# Nanobody mutations against a TonB C-terminal domain-containing protein

The target is a TonB C-terminal domain-containing protein from unclassified Candidatus Hydrogenedentes.

Target sequence: MARTPVRAERSEAKIVERLPTELDVWGSLVQRKVERLWVVPGGIALDAEETTAEVSFVVDRDGNLVGDPIIIKHASDLRLGESGLRAILLAAPFPPLPESFARSQQRVVYGFSLHR

Starting nanobody, numbered sequentially along the chain: QVQLQESGGGLVQPGGSLRLSCAASGFTISLYTMGWFRQAPGKEREFVAASASLLGRTNYADSVKGRFTISTDNAKNTVYLQMNSLNSGDTAVYYCAAGSLRLLGNFRPENIAYWGQGTQVTVSS

Structure prediction before any mutation:
């Protein structure tokens, strides 16, 4: 075998847990920021049983992370979740929550997926 | 069960070198800021070096910059401290420590989640 393994044709990073509708615009801004910072790991086998990782994090009203982000769903290759965690840490602080939003904090679950 | 086990301490002459190792179990070091503190007799525990390997970043106390190098081997779940050009001021118990990745640049004793037992380094004049 002389060729490099097939690379992912599609990679996707998106919020996967539904946000309150008041946060639709905010969620889009978060996604833009994370997408710019996510570096997709090379060499992940696409025939693995699981090619999605999910990271959970909490953002306060000022856009700062509250506590540590946590990988809550692991892909078969552990580097996928680690890459997502790195992207979230580098993306912080996020845009502030809207002033009209009643809660002082918001949980986000972010998915990082590779597809053929 | 979380455990940090240091090794590699000992007696060394001034100008000599030592390499400390810290093997971690019960957690994955790439998900933490890993680092070293030291405590000399009669002094407070002080920061030496830290590495957030996931972020590709390191930080050093001014007193050790250029002489000490922190590194990690994620496959072995082990962090190292290479100590060169040792002098009597480096005599201390050296502690391995793990803390939040968010604390890069503010790695302080009160922020540490896990501590090792310590390994003695003695620089004899």
């Amino acid at each position: 075998m002389a060729r490099t393994p097939v690379r992912a044709e599609r990679s996707e990073a998106k919020i996967v847990e539904r946000l309150p509708t008041e946060l639709d615009v905010w969620g889009s801004l978060v996604q833009r920021k994370v997408e710019r910072l996510w570096v997709v790991p090379g060499g992940i086998a696409l025939d693995a049983e699981e090619t999605t990782a999910e990271v959970s994090f909490v953002v306060d009203r000022d856009g700062n992370l509250v506590g540590d982000p946590i990988i809550i769903k692991h892909a078969s290759d552990l580097r996928l979740g680690e890459s997502g965690l790195r992207a979230i840490l580098l993306a912080a602080p996020f845009p502030p929550l809207p002033e009209s939003f009643a809660r002082s904090q918001q949980r986000v679950v972010y998915g990082f997926s590779l597809h053929r | 069960q979380v455990q940090l086990q240091e090794s590699g301490g000992g007696l060394v002459q001034p100008g000599g070198s030592l390499r400390l190792s810290c093997a971690a179990s019960g957690f994955t070091i790439s998900l933490y800021t890993m680092g070293w503190f030291r405590q000399a007799p009669g002094k407070e525990r002080e920061f030496v070096a830290a590495s957030a390997s996931l972020l590709g970043r390191t930080n050093y106390a001014d007193s050790v910059k250029g002489r000490f190098t922190i590194s990690t081997d994620n496959a072995k779940n082990t962090v190292y401290l290479q100590m060169n050009s040792l002098n009597s001021g480096d005599t201390a118990v050296y502690y391995c420590a793990a803390g939040s990745l968010r604390l890069l640049g503010n790695f302080r004793p009160e922020n540490i989640a896990y501590w090792g037992q310590g390994t003695q380094v003695t620089v004899s004049s």

Every structure and every effect on binding described here is predicted by computation, not measured.

Trial 1. Following S30R/S100N, predicted affinity falls sharply relative to the starting design. Beforehand, binder Ser30 in CDR1 hydrogen-bonds to target Glu82, and binder Ser100 in CDR3 to target Asp68. The variant cannot be placed reliably, so its contacts are unknown. Arginine and asparagine can both bond to carboxylates, but may be too long for these spots.

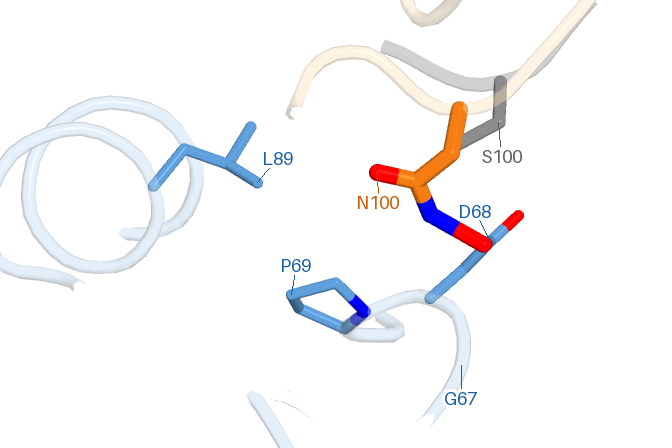
S100N near target Asp68 and Leu89, with the old side chain gray, the new one orange and target residues blue. Here and below, any dashes link polar atoms that lie close in one sampled model; the discussion ignores those that don't recur across predictions.

Trial 2. Predicted binding after L55T/S100Y: greatly reduced from the start. Binder Leu55 in CDR2 originally rests against the target's helical Leu89 and Leu90. Threonine offers less nonpolar surface there, while tyrosine puts a large ring where serine bonds to target Asp68. With no dependable model of the complex, either could be responsible.

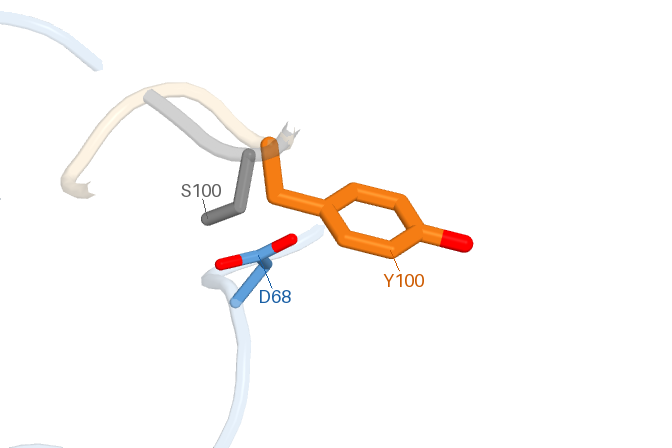
S100Y beside target Asp68, overlaid on the earlier design's pose.

Trial 3. Introduced into the starting binder, S30P/L54V is a large setback for predicted binding. Binder Leu54 normally lies against target Glu82, Leu85 and Arg86, a patch the shorter valine may fail to span. Proline also removes the hydroxyl at binder position 30. These are inferences, since the variant's position on the target is uncertain.

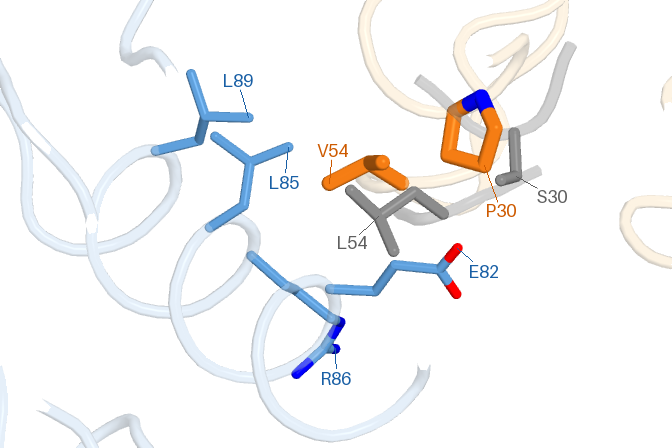
L54V and S30P with target Glu82, Leu85, Arg86 and Leu89.

Trial 4. Following L31D/R102E, computed affinity drops far below that of the start, and no trustworthy pose emerges. In the starting binder, Leu31 grazes target Ile71, Glu82 and Leu85, while Arg102 lies along target Leu65, Gly67 and Asp68 and bonds to the Gly67 backbone. Both mutations add negative charge near target carboxylates, making repulsion a plausible cause.

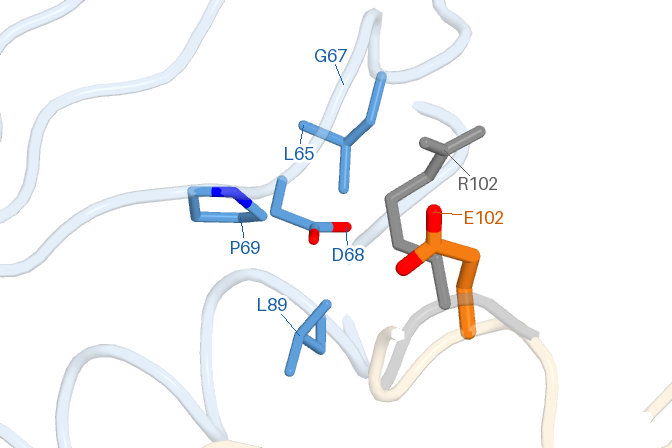
R102E superimposed on the earlier pose, near target Leu65, Gly67 and Asp68.

Trial 5. Modelled binding after L31I/S100Q: reduced relative to the start. Isoleucine moves the branch point of a lightly contacting side chain, and glutamine reaches farther than the serine that bonds to target Asp68. Either could disturb the fit, but the new contacts are unresolved.

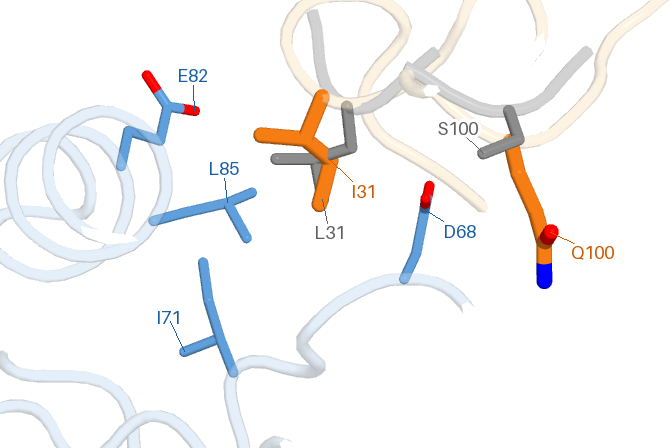
L31I and S100Q with target Asp68, Ile71, Glu82 and Leu85.

Trial 6. In the starting binder, L54I/S100R is a major setback for computed binding, with no reliable placement. Isoleucine keeps the hydrophobicity of binder Leu54 but changes the shape offered to the target helix. Arginine would complement target Asp68 in charge, so matching chemistry alone appears insufficient for this pair.

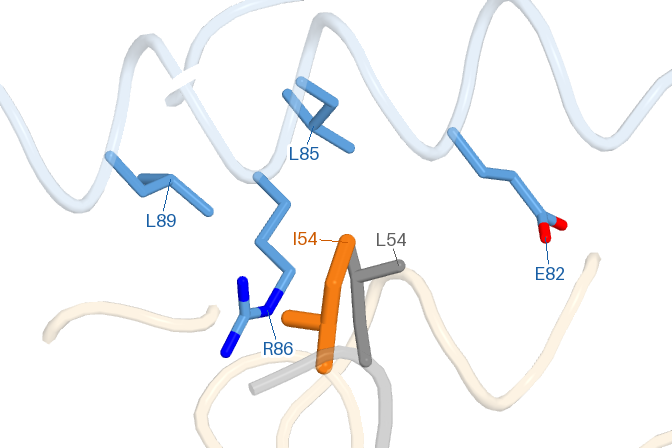
L54I with target Glu82, Leu85, Arg86 and Leu89.

Trial 7. Following S100N/R102T, expected affinity decreases steeply from the start. Both original residues hydrogen-bond to the target loop carrying Gly67 and Asp68, and threonine lacks arginine's reach and charge. The binder may lose its hold on that loop, although the model is too uncertain to show how.

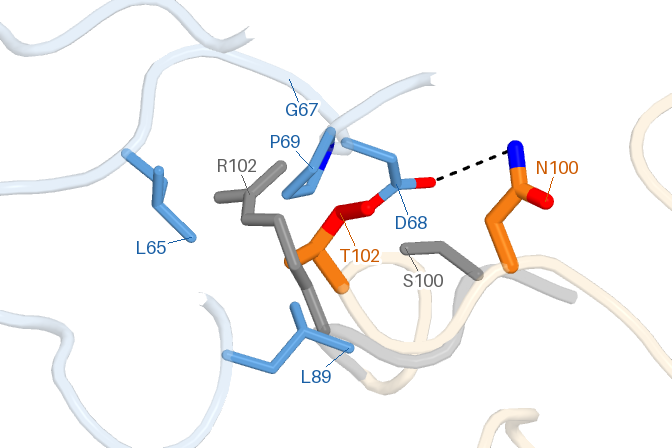
R102T and S100N near target Leu65, Gly67 and Asp68.

Trial 8. Predicted binding after L54M/R57M: much weaker than the start. Methionine replaces the branched binder Leu54 with a more flexible chain, and removes the charge of binder Arg57, which only brushes target Leu90. The closer packing of Leu54 makes it the likelier cause, but the mutations are not separated and no credible complex results.

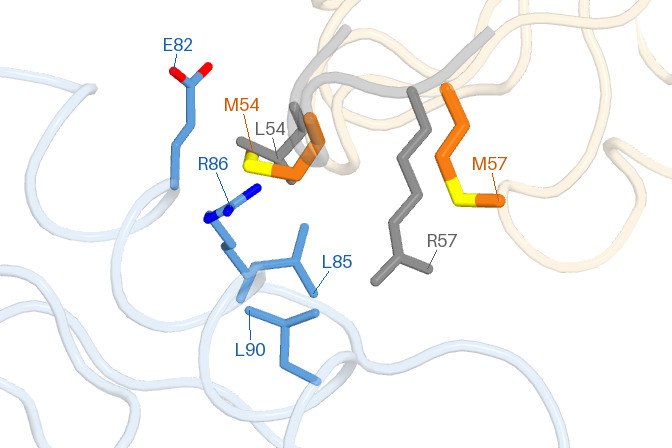
L54M and R57M with target Glu82, Leu85, Arg86 and Leu90.

Trial 9. Introduced into the starting binder, T28S/L101I is an improvement for predicted binding. Binder Thr28 has no lasting target contact, whereas Ser28 just reaches target Glu82. Binder Ile101 keeps leucine's contact with target Leu89, and binder Arg102 now packs there too. The changed branching may help CDR3 settle against the helix, though Ser28 could also contribute. Both mutations are carried forward.

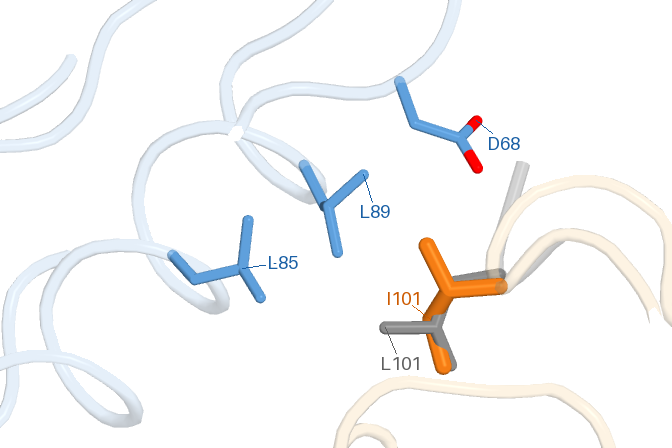
L101I with target Asp68, Leu85 and Leu89.

Trial 10. Following L31N/L55N, modelled affinity falls far below that of the best design so far, from trial 9. There, binder Leu31 sits against target Glu82, and binder Leu55 against target Leu89 and Leu90. Asparagine is roughly similar in size but polar, so lost nonpolar packing is a reasonable inference. The variant's own contacts cannot be assigned.

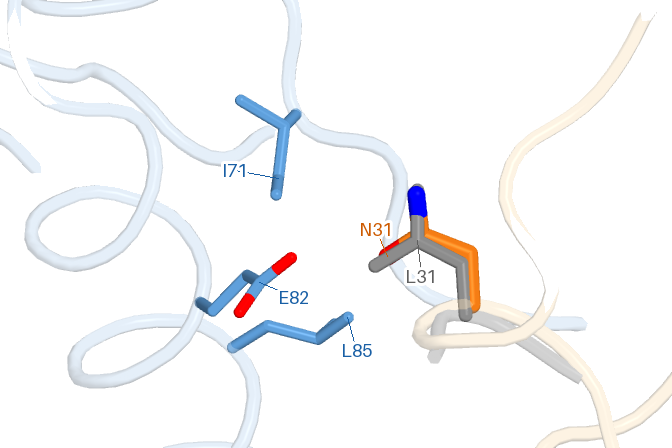
L31N overlaid on the earlier pose, with target Ile71, Glu82 and Leu85.

Trial 11. Computed binding after L55P/S100H: greatly reduced against the trial 9 design, with no dependable pose. Proline may distort CDR2 and withdraw its cover from target Leu89 and Leu90. Histidine substitutes a ring for the small hydroxyl group suited to target Asp68.

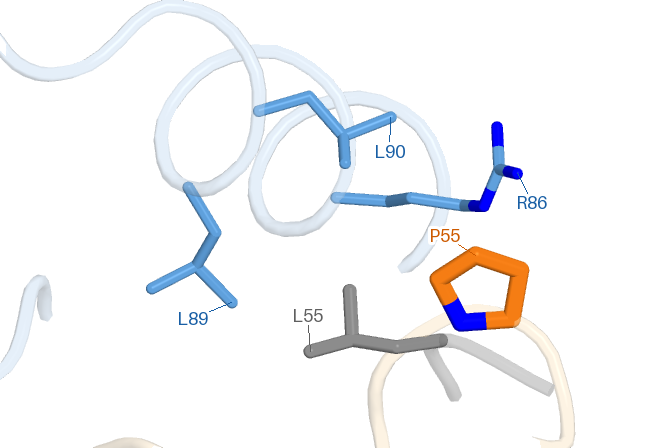
L55P placed on the earlier pose, with target Arg86, Leu89 and Leu90.

Trial 12. Added to the best design so far, L54Y/R57H is a large setback for expected binding. Beforehand, binder Leu54 packs against the helix and its backbone hydrogen-bonds to target Arg86, while binder Arg57 skims target Leu90. Tyrosine may crowd that close approach, and histidine shortens the reach of position 57. The variant's placement is too doubtful to confirm either.

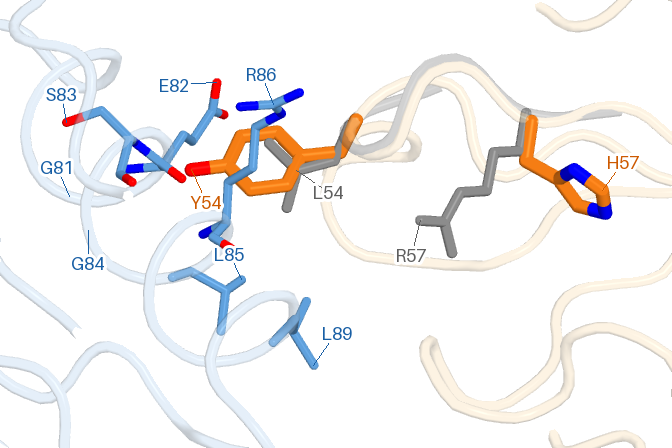
L54Y and R57H overlaid on the earlier pose, near target Glu82, Leu85 and Arg86.

Trial 13. Following S30T/L103S, predicted affinity increases over the trial 9 design. Binder Thr30 keeps the hydrogen bond to target Glu82 while adding a methyl group, and position 103 makes no steady contact before or after. Binder Leu55 gains packing with target Arg86, and binder Ile101 with target Asp68, while binder Arg102 stops packing against target Gly67. This suggests a subtle reseating that either mutation could cause. Both are carried forward.

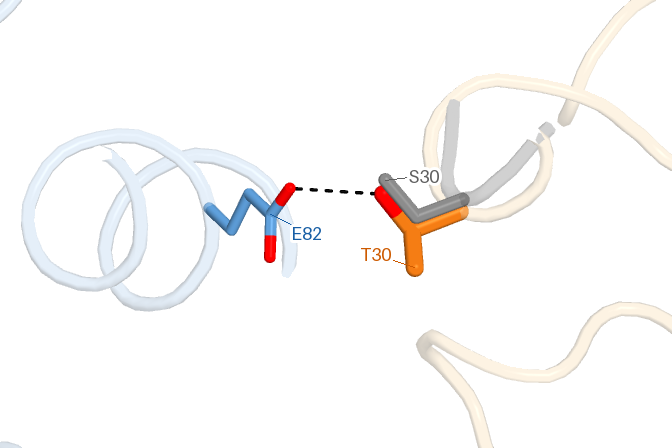
S30T beside target Glu82.

Trial 14. Modelled binding after S100A/R102N: sharply reduced from the trial 13 design. Binder Ala100 loses the hydrogen bond to target Asp68 and hardly meets it. Binder Asn102 still bonds to the target Gly67 backbone and gains bonds to Asp68, as does the binder's Ile101 backbone. However, arginine's contacts with target Leu65 and Leu89 disappear. The new bonds apparently do not make up for the missing hydroxyl and long, charged side chain.

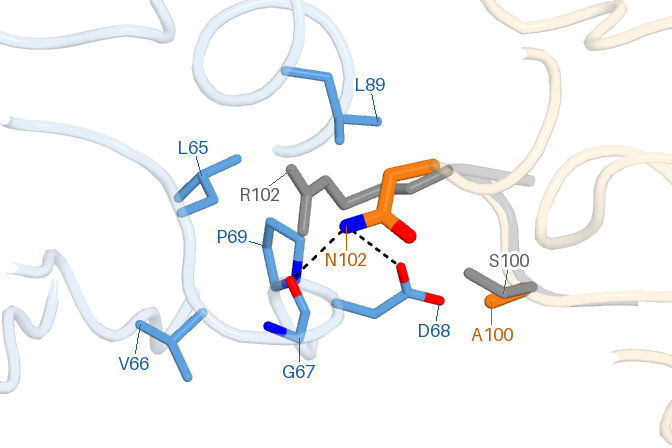
R102N and S100A near target Leu65, Gly67, Asp68 and Leu89.

Trial 15. Introduced into the best design so far, T30S/S100Y is a severe setback for predicted binding. Binder Ser30 retains the bond to target Glu82. Binder Tyr100 leans against target Asp68 in place of serine's hydrogen bond, while the binder's Ile101 backbone gains a bond to that aspartate. Tyrosine seems the likelier cause, although reverting Thr30 may also carry a cost.

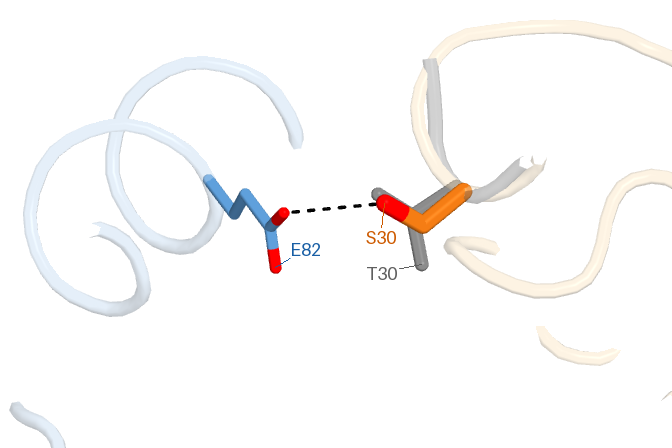
T30S beside target Glu82.

The best design overall comes from trial 13 and carries T28S/S30T/L101I/L103S. It is predicted to bind far better than the start, with a confidently modelled interface.

Final sequence: QVQLQESGGGLVQPGGSLRLSCAASGFSITLYTMGWFRQAPGKEREFVAASASLLGRTNYADSVKGRFTISTDNAKNTVYLQMNSLNSGDTAVYYCAAGSIRSLGNFRPENIAYWGQGTQVTVSS

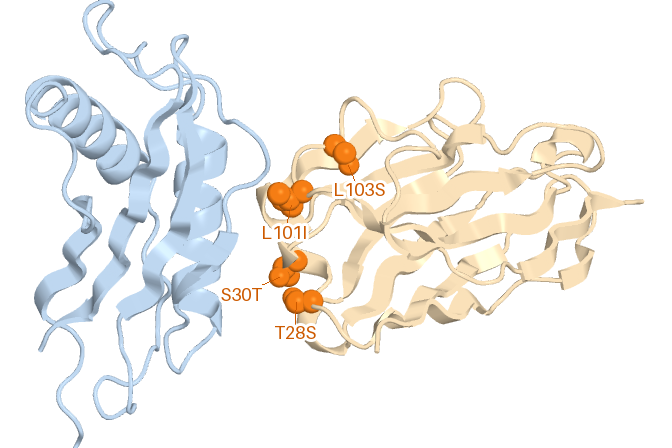
The final complex, with the target pale blue, the binder pale orange and side chains that differ from the start as orange spheres.

The predictions favor a binder that covers the target's helix with aliphatic side chains and meets its carboxylates with small hydroxyl residues. Binder Leu54, Leu55 and Ile101 together cover target Leu85, Arg86, Leu89 and Leu90. Threonine or serine at binder position 30 bonds to target Glu82, and binder Ser100 to target Asp68. The long, positive binder Arg102 links the target backbone at Leu65 and Gly67 with Leu89.

The predictions disfavor designs that replace binder Ser100 or Arg102, reshape Leu54, put a polar residue or proline at position 55, or bring acidic side chains toward the target's carboxylates. All mutations come in pairs, so these individual preferences remain inferences. Both predicted gains pair a conservative change at a contact with a change at a position that has no steady contact beforehand.